Designing a Minibinder for a CopG Domain Protein

Our target is a bacterial protein containing a ribbon-helix-helix CopG domain.

Target sequence: MNDRRRARFAQYAERVNRALGLLGRFPPAAILRTLARRYRVSPRQARRYVEAAQQHPEGLPVPEATVVFTVKLPVSLARRLRALARTTGESLSSLVTRGLEDWLQRVRPGPGGGG

Our starting binder, 77 residues long: MKNITGKELKEALKKIKDNPQDFSLPDKNGNVLLYAIVEEDGVLLMSADLKKEFFIPREENESFLEKVKKAIEEILQ

Predicted complex (target, then binder):
Amino acid sequence: MNDRRRARFAQYAERVNRALGLLGRFPPAAILRTLARRYRVSPRQARRYVEAAQQHPEGLPVPEATVVFTVKLPVSLARRLRALARTTGESLSSLVTRGLEDWLQRVRPGPGGGG
Amino acid sequence: MKNITGKELKEALKKIKDNPQDFSLPDKNGNVLLYAIVEEDGVLLMSADLKKEFFIPREENESFLEKVKKAIEEILQ
Repeated sequence: MNDRRRARFAQYAERVNRALGLLGRFPPAAILRTLARRYRVSPRQARRYVEAAQQHPEGLPVPEATVVFTVKLPVSLARRLRALARTTGESLSSLVTRGLEDWLQRVRPGPGGGG
Repeated sequence: MKNITGKELKEALKKIKDNPQDFSLPDKNGNVLLYAIVEEDGVLLMSADLKKEFFIPREENESFLEKVKKAIEEILQ
């Protein structure tokens, strides 16, 4: 359900990060021409990417690709997740991802673990 | 007429085809002669004053590099 929103943000983040890689290296007019041509957007939209890049010198996170992962859950737990999704407007996939990331972070040894 | 050495041209073509990366081409004094922004679908070449601009679509044949060379020559003319 929210895969389209995730894809739109991934596209936005990639474009802002491309603008960020050009900042300070090329004239602003060259950056705007590049973005407008590359992404088939207006000069105004290209300027929005540059402005966003200036506000985010660290870059924007690009959402990771996803897979279908199937599990069986107790009926009462599944019902609680669906109810929470309706209340918050968040997808089941997003709720489960966030919950698992939070849990895995608590059991992870040391910072920046690769495993 | 602006000058580019054969070595500098070869290096620029490598950055456009073989090891894609964005770059600027300086003269001996460090002034920019052209900008190159290298994308998956081609290369955008611009004069330093941005008044000349060429987009050369990427091709797997030798005509790609010939078109790039011609655009560079036009910018440096």

The site on the target comprises helical residues R18, L22, A29, A30, I31, R33, T34, R37 and R38, with loop residues R25, F26 and P27. All structures and binding outcomes here are computed predictions, not measurements. Each design makes swaps in the best binder so far, the parent sequence.

Problem. Binder P26, in strand 1, has no steady contact, while E39, in strand 2, forms a salt bridge with target R38. P26Y+E39D: keep or toss?

Solution. Keep; predicted binding improves, and this becomes the parent sequence. Y26 also lacks steady contact, but D39 bridges to target R18 while resting against R38. Binder V38 gains a backbone hydrogen bond to target R18, and binder I37 reaches target L22 and A30. The shorter acid may seat the strand better, though neither swap is tested alone.

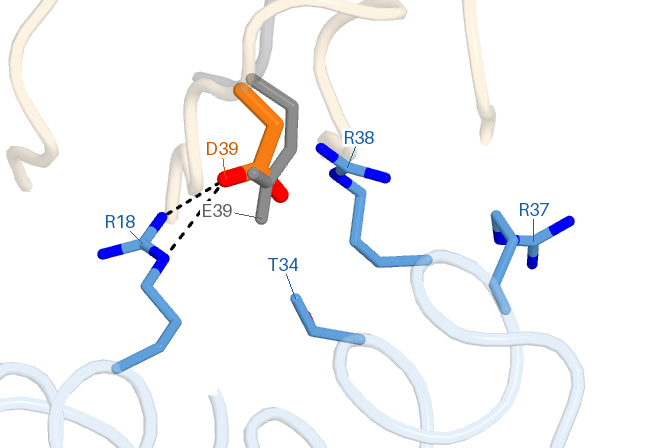
E39D near target R18, T34, R37 and R38, with the old side chain gray, the new orange and the target blue. Only one of the repeated predictions is pictured each time, with dashes for its possible hydrogen bonds; the text counts only contacts that most of the models share.

Problem. Binder I37, in strand 2, contacts target L22, F26, A30 and T34; E53, in strand 4, pairs with target R33 and R37. Does I37K+E53R weaken or strengthen binding?

Solution. It greatly weakens predicted binding, and no reliable complex emerges. Plausibly, lysine suits the hydrophobic patch poorly and arginine repels its fellow arginines.

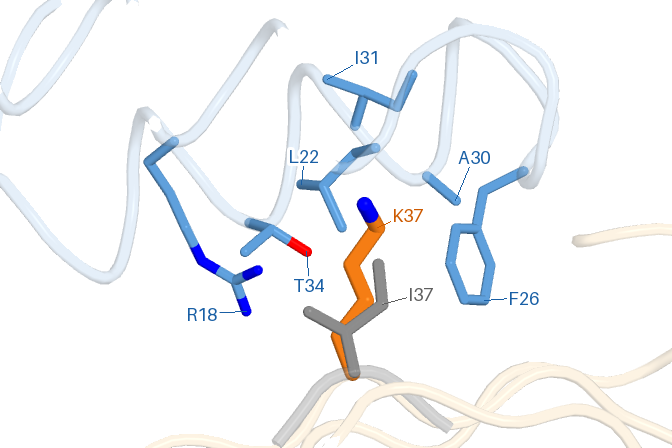
I37K overlaid on the parent pose near target L22, F26, A30 and T34.

Problem. Binder F23 grazes target R25 and F26, binder E40 grazes target R38, and binder F55 leans on target R37. Imagine F23H+E40L+F55R: how would affinity compare?

Solution. Expected affinity is far lower, with no dependable pose. Removing an acid and adding a base probably suits this positive surface badly.

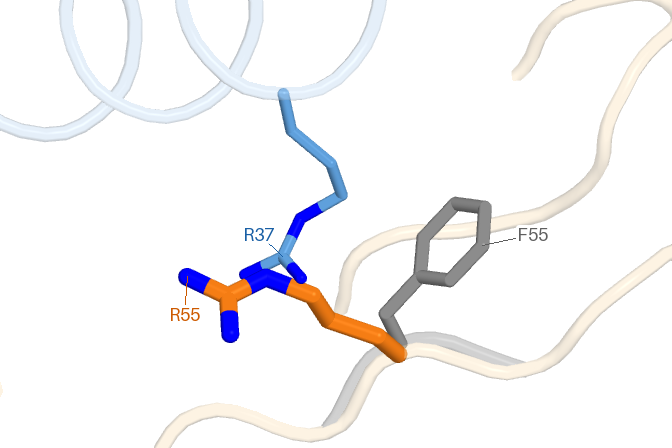
F55R overlaid beside target R37.

Problem. Binder V38 bonds to target R18 through the backbone, and binder D39 engages target R18 and R38. With V38L+D39N, is binding increased, decreased or unchanged?

Solution. Sharply decreased in the prediction, which finds no convincing placement. Neutral asparagine cannot keep the salt bridge, though the larger leucine may also matter.

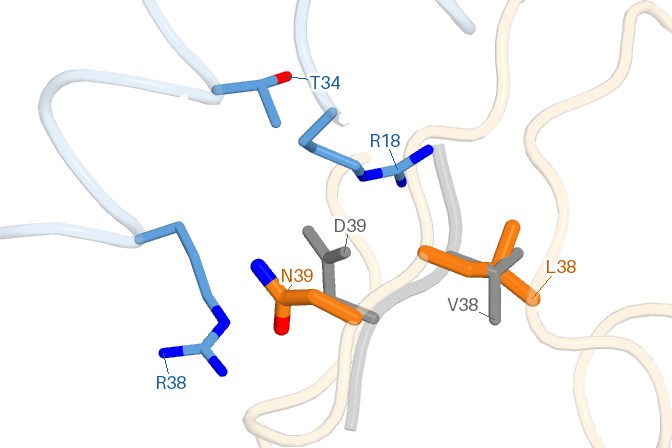
V38L+D39N overlaid near target R18, T34 and R38.

Problem. Binder loop residue D41 brushes target R38, and binder E53 pairs with target R33 and R37. D41P+E53F: keep or toss?

Solution. Toss; modelled binding is much worse, and the pose is uncertain. Phenylalanine cannot form salt bridges, and proline may distort the loop.

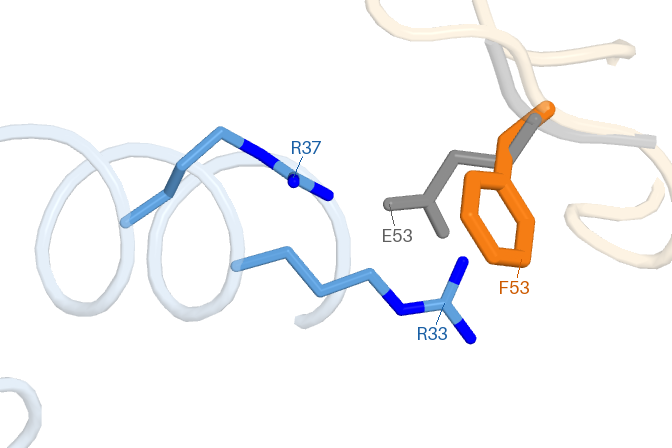
E53F overlaid near target R33 and R37.

Problem. Binder D18, in helix 1, has no steady contact; F55, in strand 4, rests on target R37. Does D18E+F55W weaken or strengthen binding?

Solution. It weakens predicted binding severely, leaving no trustworthy pose. The contacts do not explain why such conservative swaps cost so much.

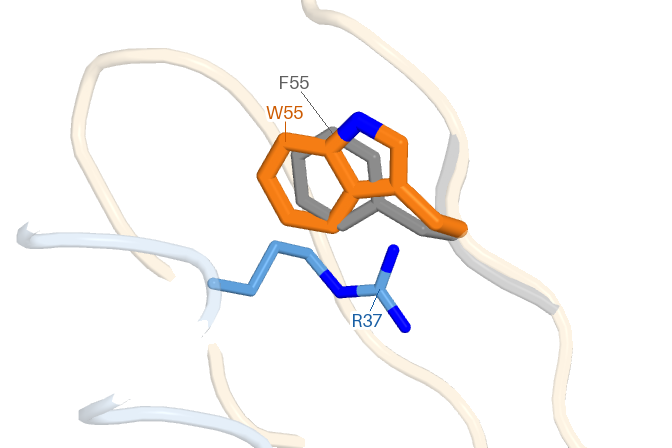
F55W overlaid beside target R37.

Problem. Binder D39 bridges to target R18, and binder E53 to target R33 and R37. Imagine changing only D39Y+E53N: what happens to affinity?

Solution. Computed affinity falls steeply, and the binder cannot be placed reliably. Losing both negative charges is the likely cause.

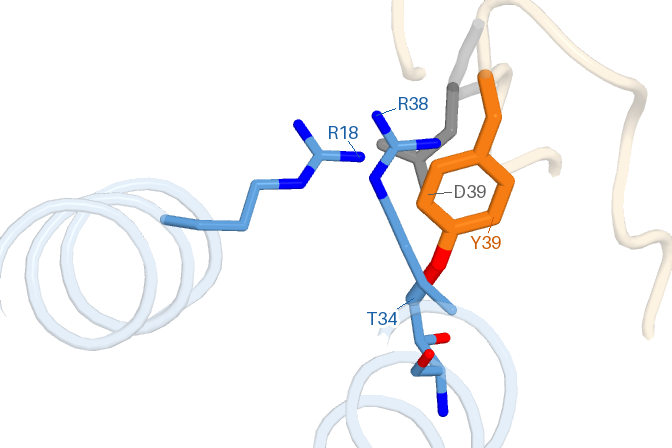
D39Y near target R18, T34 and R38.

Problem. Binder D39 engages target R18 and R38, while binder loop residue E40 only skims R38. How would you classify binding after D39E+E40D: increased, decreased or unchanged?

Solution. Roughly unchanged in the prediction, so the parent sequence stays. E39 keeps those contacts and hydrogen-bonds to target T34, while D40 bridges to target R38. Preserving both charges may explain the tolerance, though the added contacts bring no clear gain.

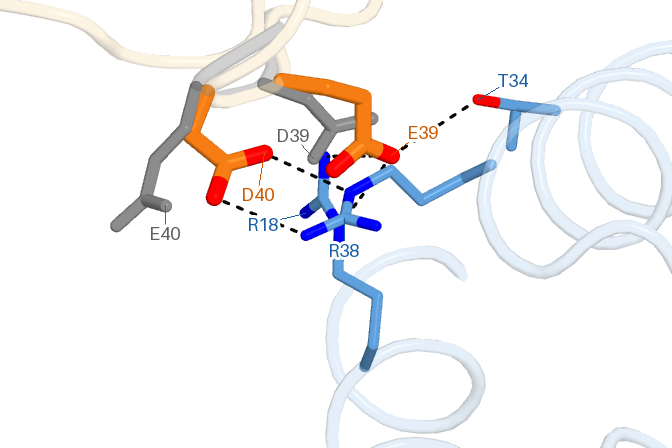
D39E+E40D near target R18, T34 and R38.

Problem. Binder F23 grazes target R25 and F26, binder D39 bridges to target R18, and L44, in strand 3, covers target T34. F23I+D39E+L44A: keep or toss?

Solution. Toss; predicted binding worsens greatly. E39 bridges to target R18 and R38, but I23 only skims target F26, and A44 scarcely reaches target T34. Since glutamate at 39 can be tolerated, suspicion falls on the two smaller side chains.

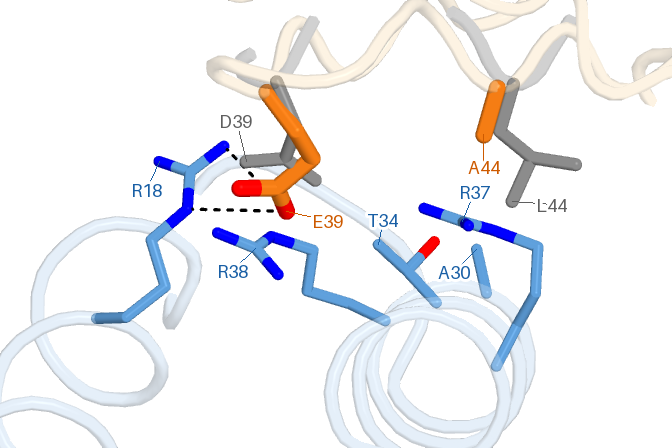
D39E+L44A near target R18, T34 and R38.

Problem. Binder loop residue D22 meets target R18, L22, R25 and F26, and binder I37 sits on the hydrophobic patch. Does D22V+I37S weaken or strengthen binding?

Solution. Modelled binding is far weaker, and the pose changes. V22 now meets target R8, F9 and Y12, and S37 meets target R5. Losing a salt bridge and a hydrophobic anchor probably releases the original site.

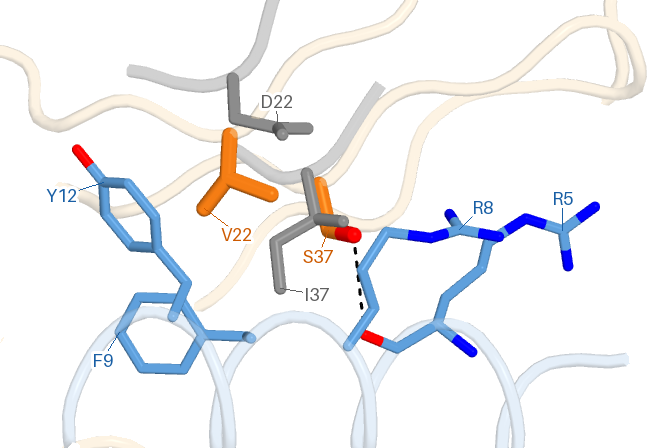
D22V+I37S with target R5, R8, F9 and Y12, the parent binder superimposed.

Problem. Binder D22 bridges to target R18, binder L44 covers target T34, and binder loop residue L50 contacts target P27 and R33. Picture D22K+L44Q+L50V: how would affinity compare?

Solution. Expected affinity is much lower, with no credible complex. Lysine near target R18 and R25 may be repelled, but the three effects cannot be separated.

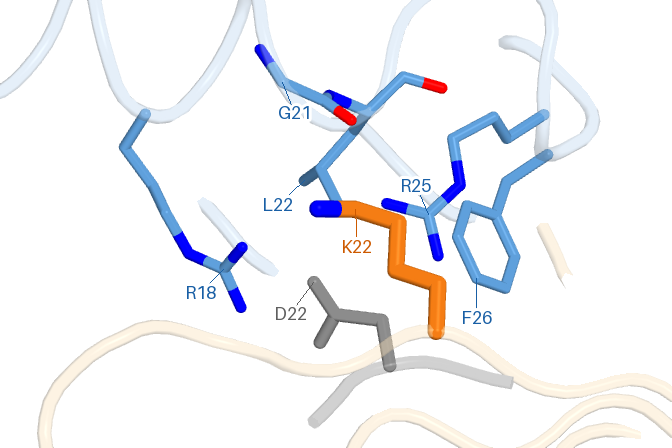
D22K overlaid near target R18, L22, R25 and F26.

Problem. Binder E40 skims target R38, while binder L44 and F55 rest on target T34 and R37, respectively. Does E40D+L44N+F55W leave binding increased, decreased or unchanged?

Solution. Increased, by prediction, and all three swaps enter the parent sequence. Binder D40 and D41 both bridge to target R38, N44 hydrogen-bonds to target T34, and W55 spans target R37 and R38. Better polar pairing and a broader ring may each help. Tryptophan's earlier poor showing therefore seems to depend on its companions.

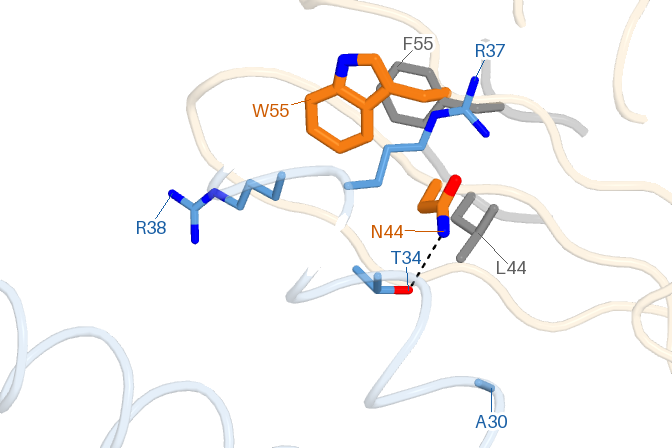
L44N+F55W near target A30, T34, R37 and R38.

Problem. Binder D22 now bridges to target R18 and R25, and binder L50 contacts target A29, A30 and R33. D22S+L50Y: keep or toss?

Solution. Keep; computed binding improves, giving a new parent sequence. S22 loses the salt bridges but retains a backbone hydrogen bond to target R25 and contact with F26. Y50 lies across target A29, A30 and R33 and hydrogen-bonds to the A30 backbone, while binder Y35 and I37 also reach A30. This fuller packing may outweigh the lost charge.

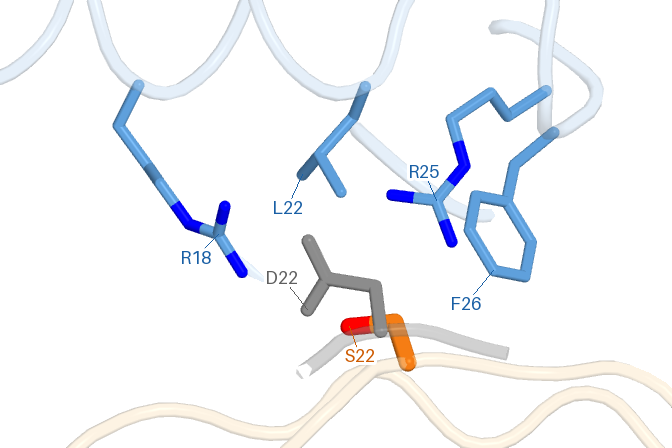
D22S near target R18, L22, R25 and F26.

Problem. Binder F23 grazes target F26, and binder E53 both lies against and bridges to target R33 and R37. Does F23M+E53D weaken or strengthen binding?

Solution. It weakens predicted binding greatly. D53 keeps both bridges but loses the packing, and binder Y50 loses its hydrogen bond. Glutamate's length may matter, or F23 may support the binder's fold.

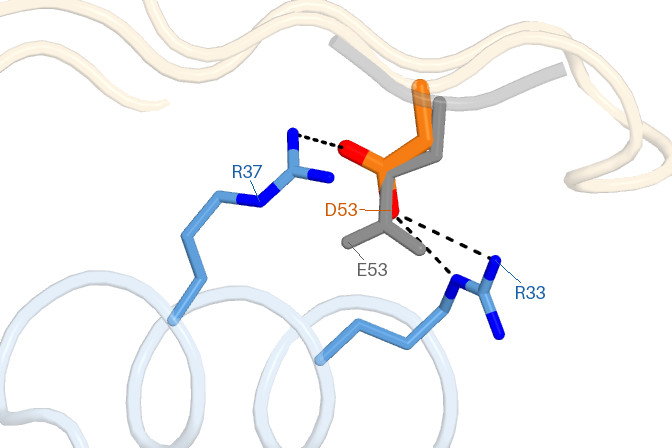
E53D near target R33 and R37.

Problem. Binder F23 brushes target F26, and binder D40 pairs with target R38. Suppose we make F23L+D40N: how would affinity compare?

Solution. Modelled affinity is far lower, without a reliable pose. The missing charge could be responsible, as could the missing aromatic ring.

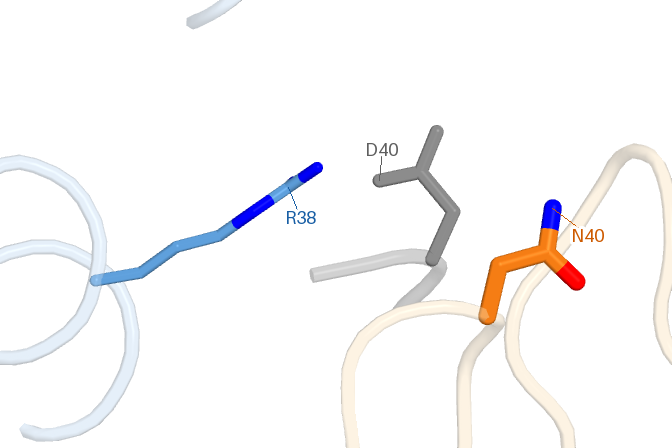
D40N overlaid beside target R38.

Problem. Binder D41 bridges to target R38, and binder E53 to target R33 and R37. After D41R+E53P, is binding increased, decreased or unchanged?

Solution. Predicted binding is heavily decreased, and no placement is convincing. Charge reversal likely repels target R38, while proline removes an acid and may disrupt strand 4.

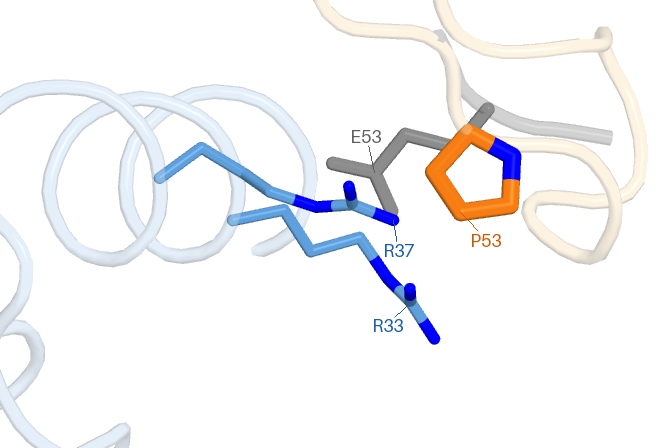
E53P overlaid near target R33 and R37.

Problem. Binder Y35 and I37 together cover target L22, F26, P27, A30 and T34; binder Y50 covers target A29, A30 and R33. Y35F+I37V+Y50E: keep or toss?

Solution. Toss; computed binding is much worse. All three positions lose target A30, E50 shifts to target P27, and binder E53 loses target R37. Thinner packing around that alanine probably loosens the interface.

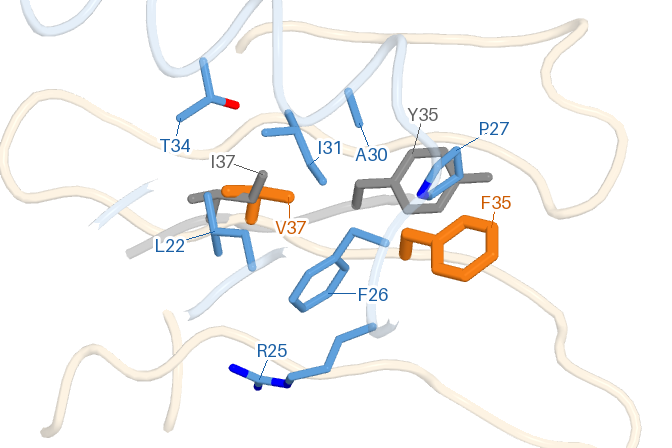
Y35F+I37V near target L22, F26, P27, A30 and T34.

The best design overall carries D22S+P26Y+E39D+E40D+L44N+L50Y+F55W and is predicted to bind far better than the starting binder.

Final sequence: MKNITGKELKEALKKIKDNPQSFSLYDKNGNVLLYAIVDDDGVNLMSADYKKEFWIPREENESFLEKVKKAIEEILQ

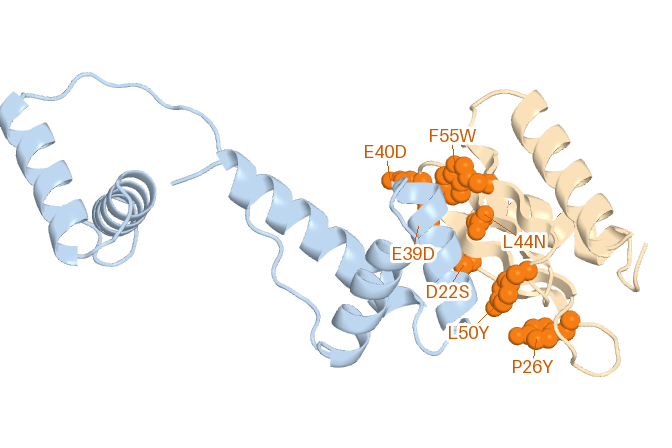
The final complex, with the target pale blue, the binder pale orange and side chains that differ from the start as orange spheres.

So what does this target want? The predictions favor acids facing its arginines: binder D39, D40 and D41 around target R38, with D39 also reaching target R18, and binder E53 against target R33 and R37. They favor substantial hydrophobic and aromatic side chains, binder Y35, I37, M46 and Y50, over the patch around target F26 and A30. Binder N44 offers target T34 a hydrogen-bonding partner, binder W55 can cover target R37 and R38, and binder S22 and V38 supply backbone hydrogen bonds.

The predictions argue against adding positive charge, neutralizing the acids at binder positions 39, 40 and 53, or trimming the hydrophobic contacts. Every design replacing binder F23 also fares poorly, although it hardly meets the target. Because the swaps always come in groups, each preference for a single position remains an inference.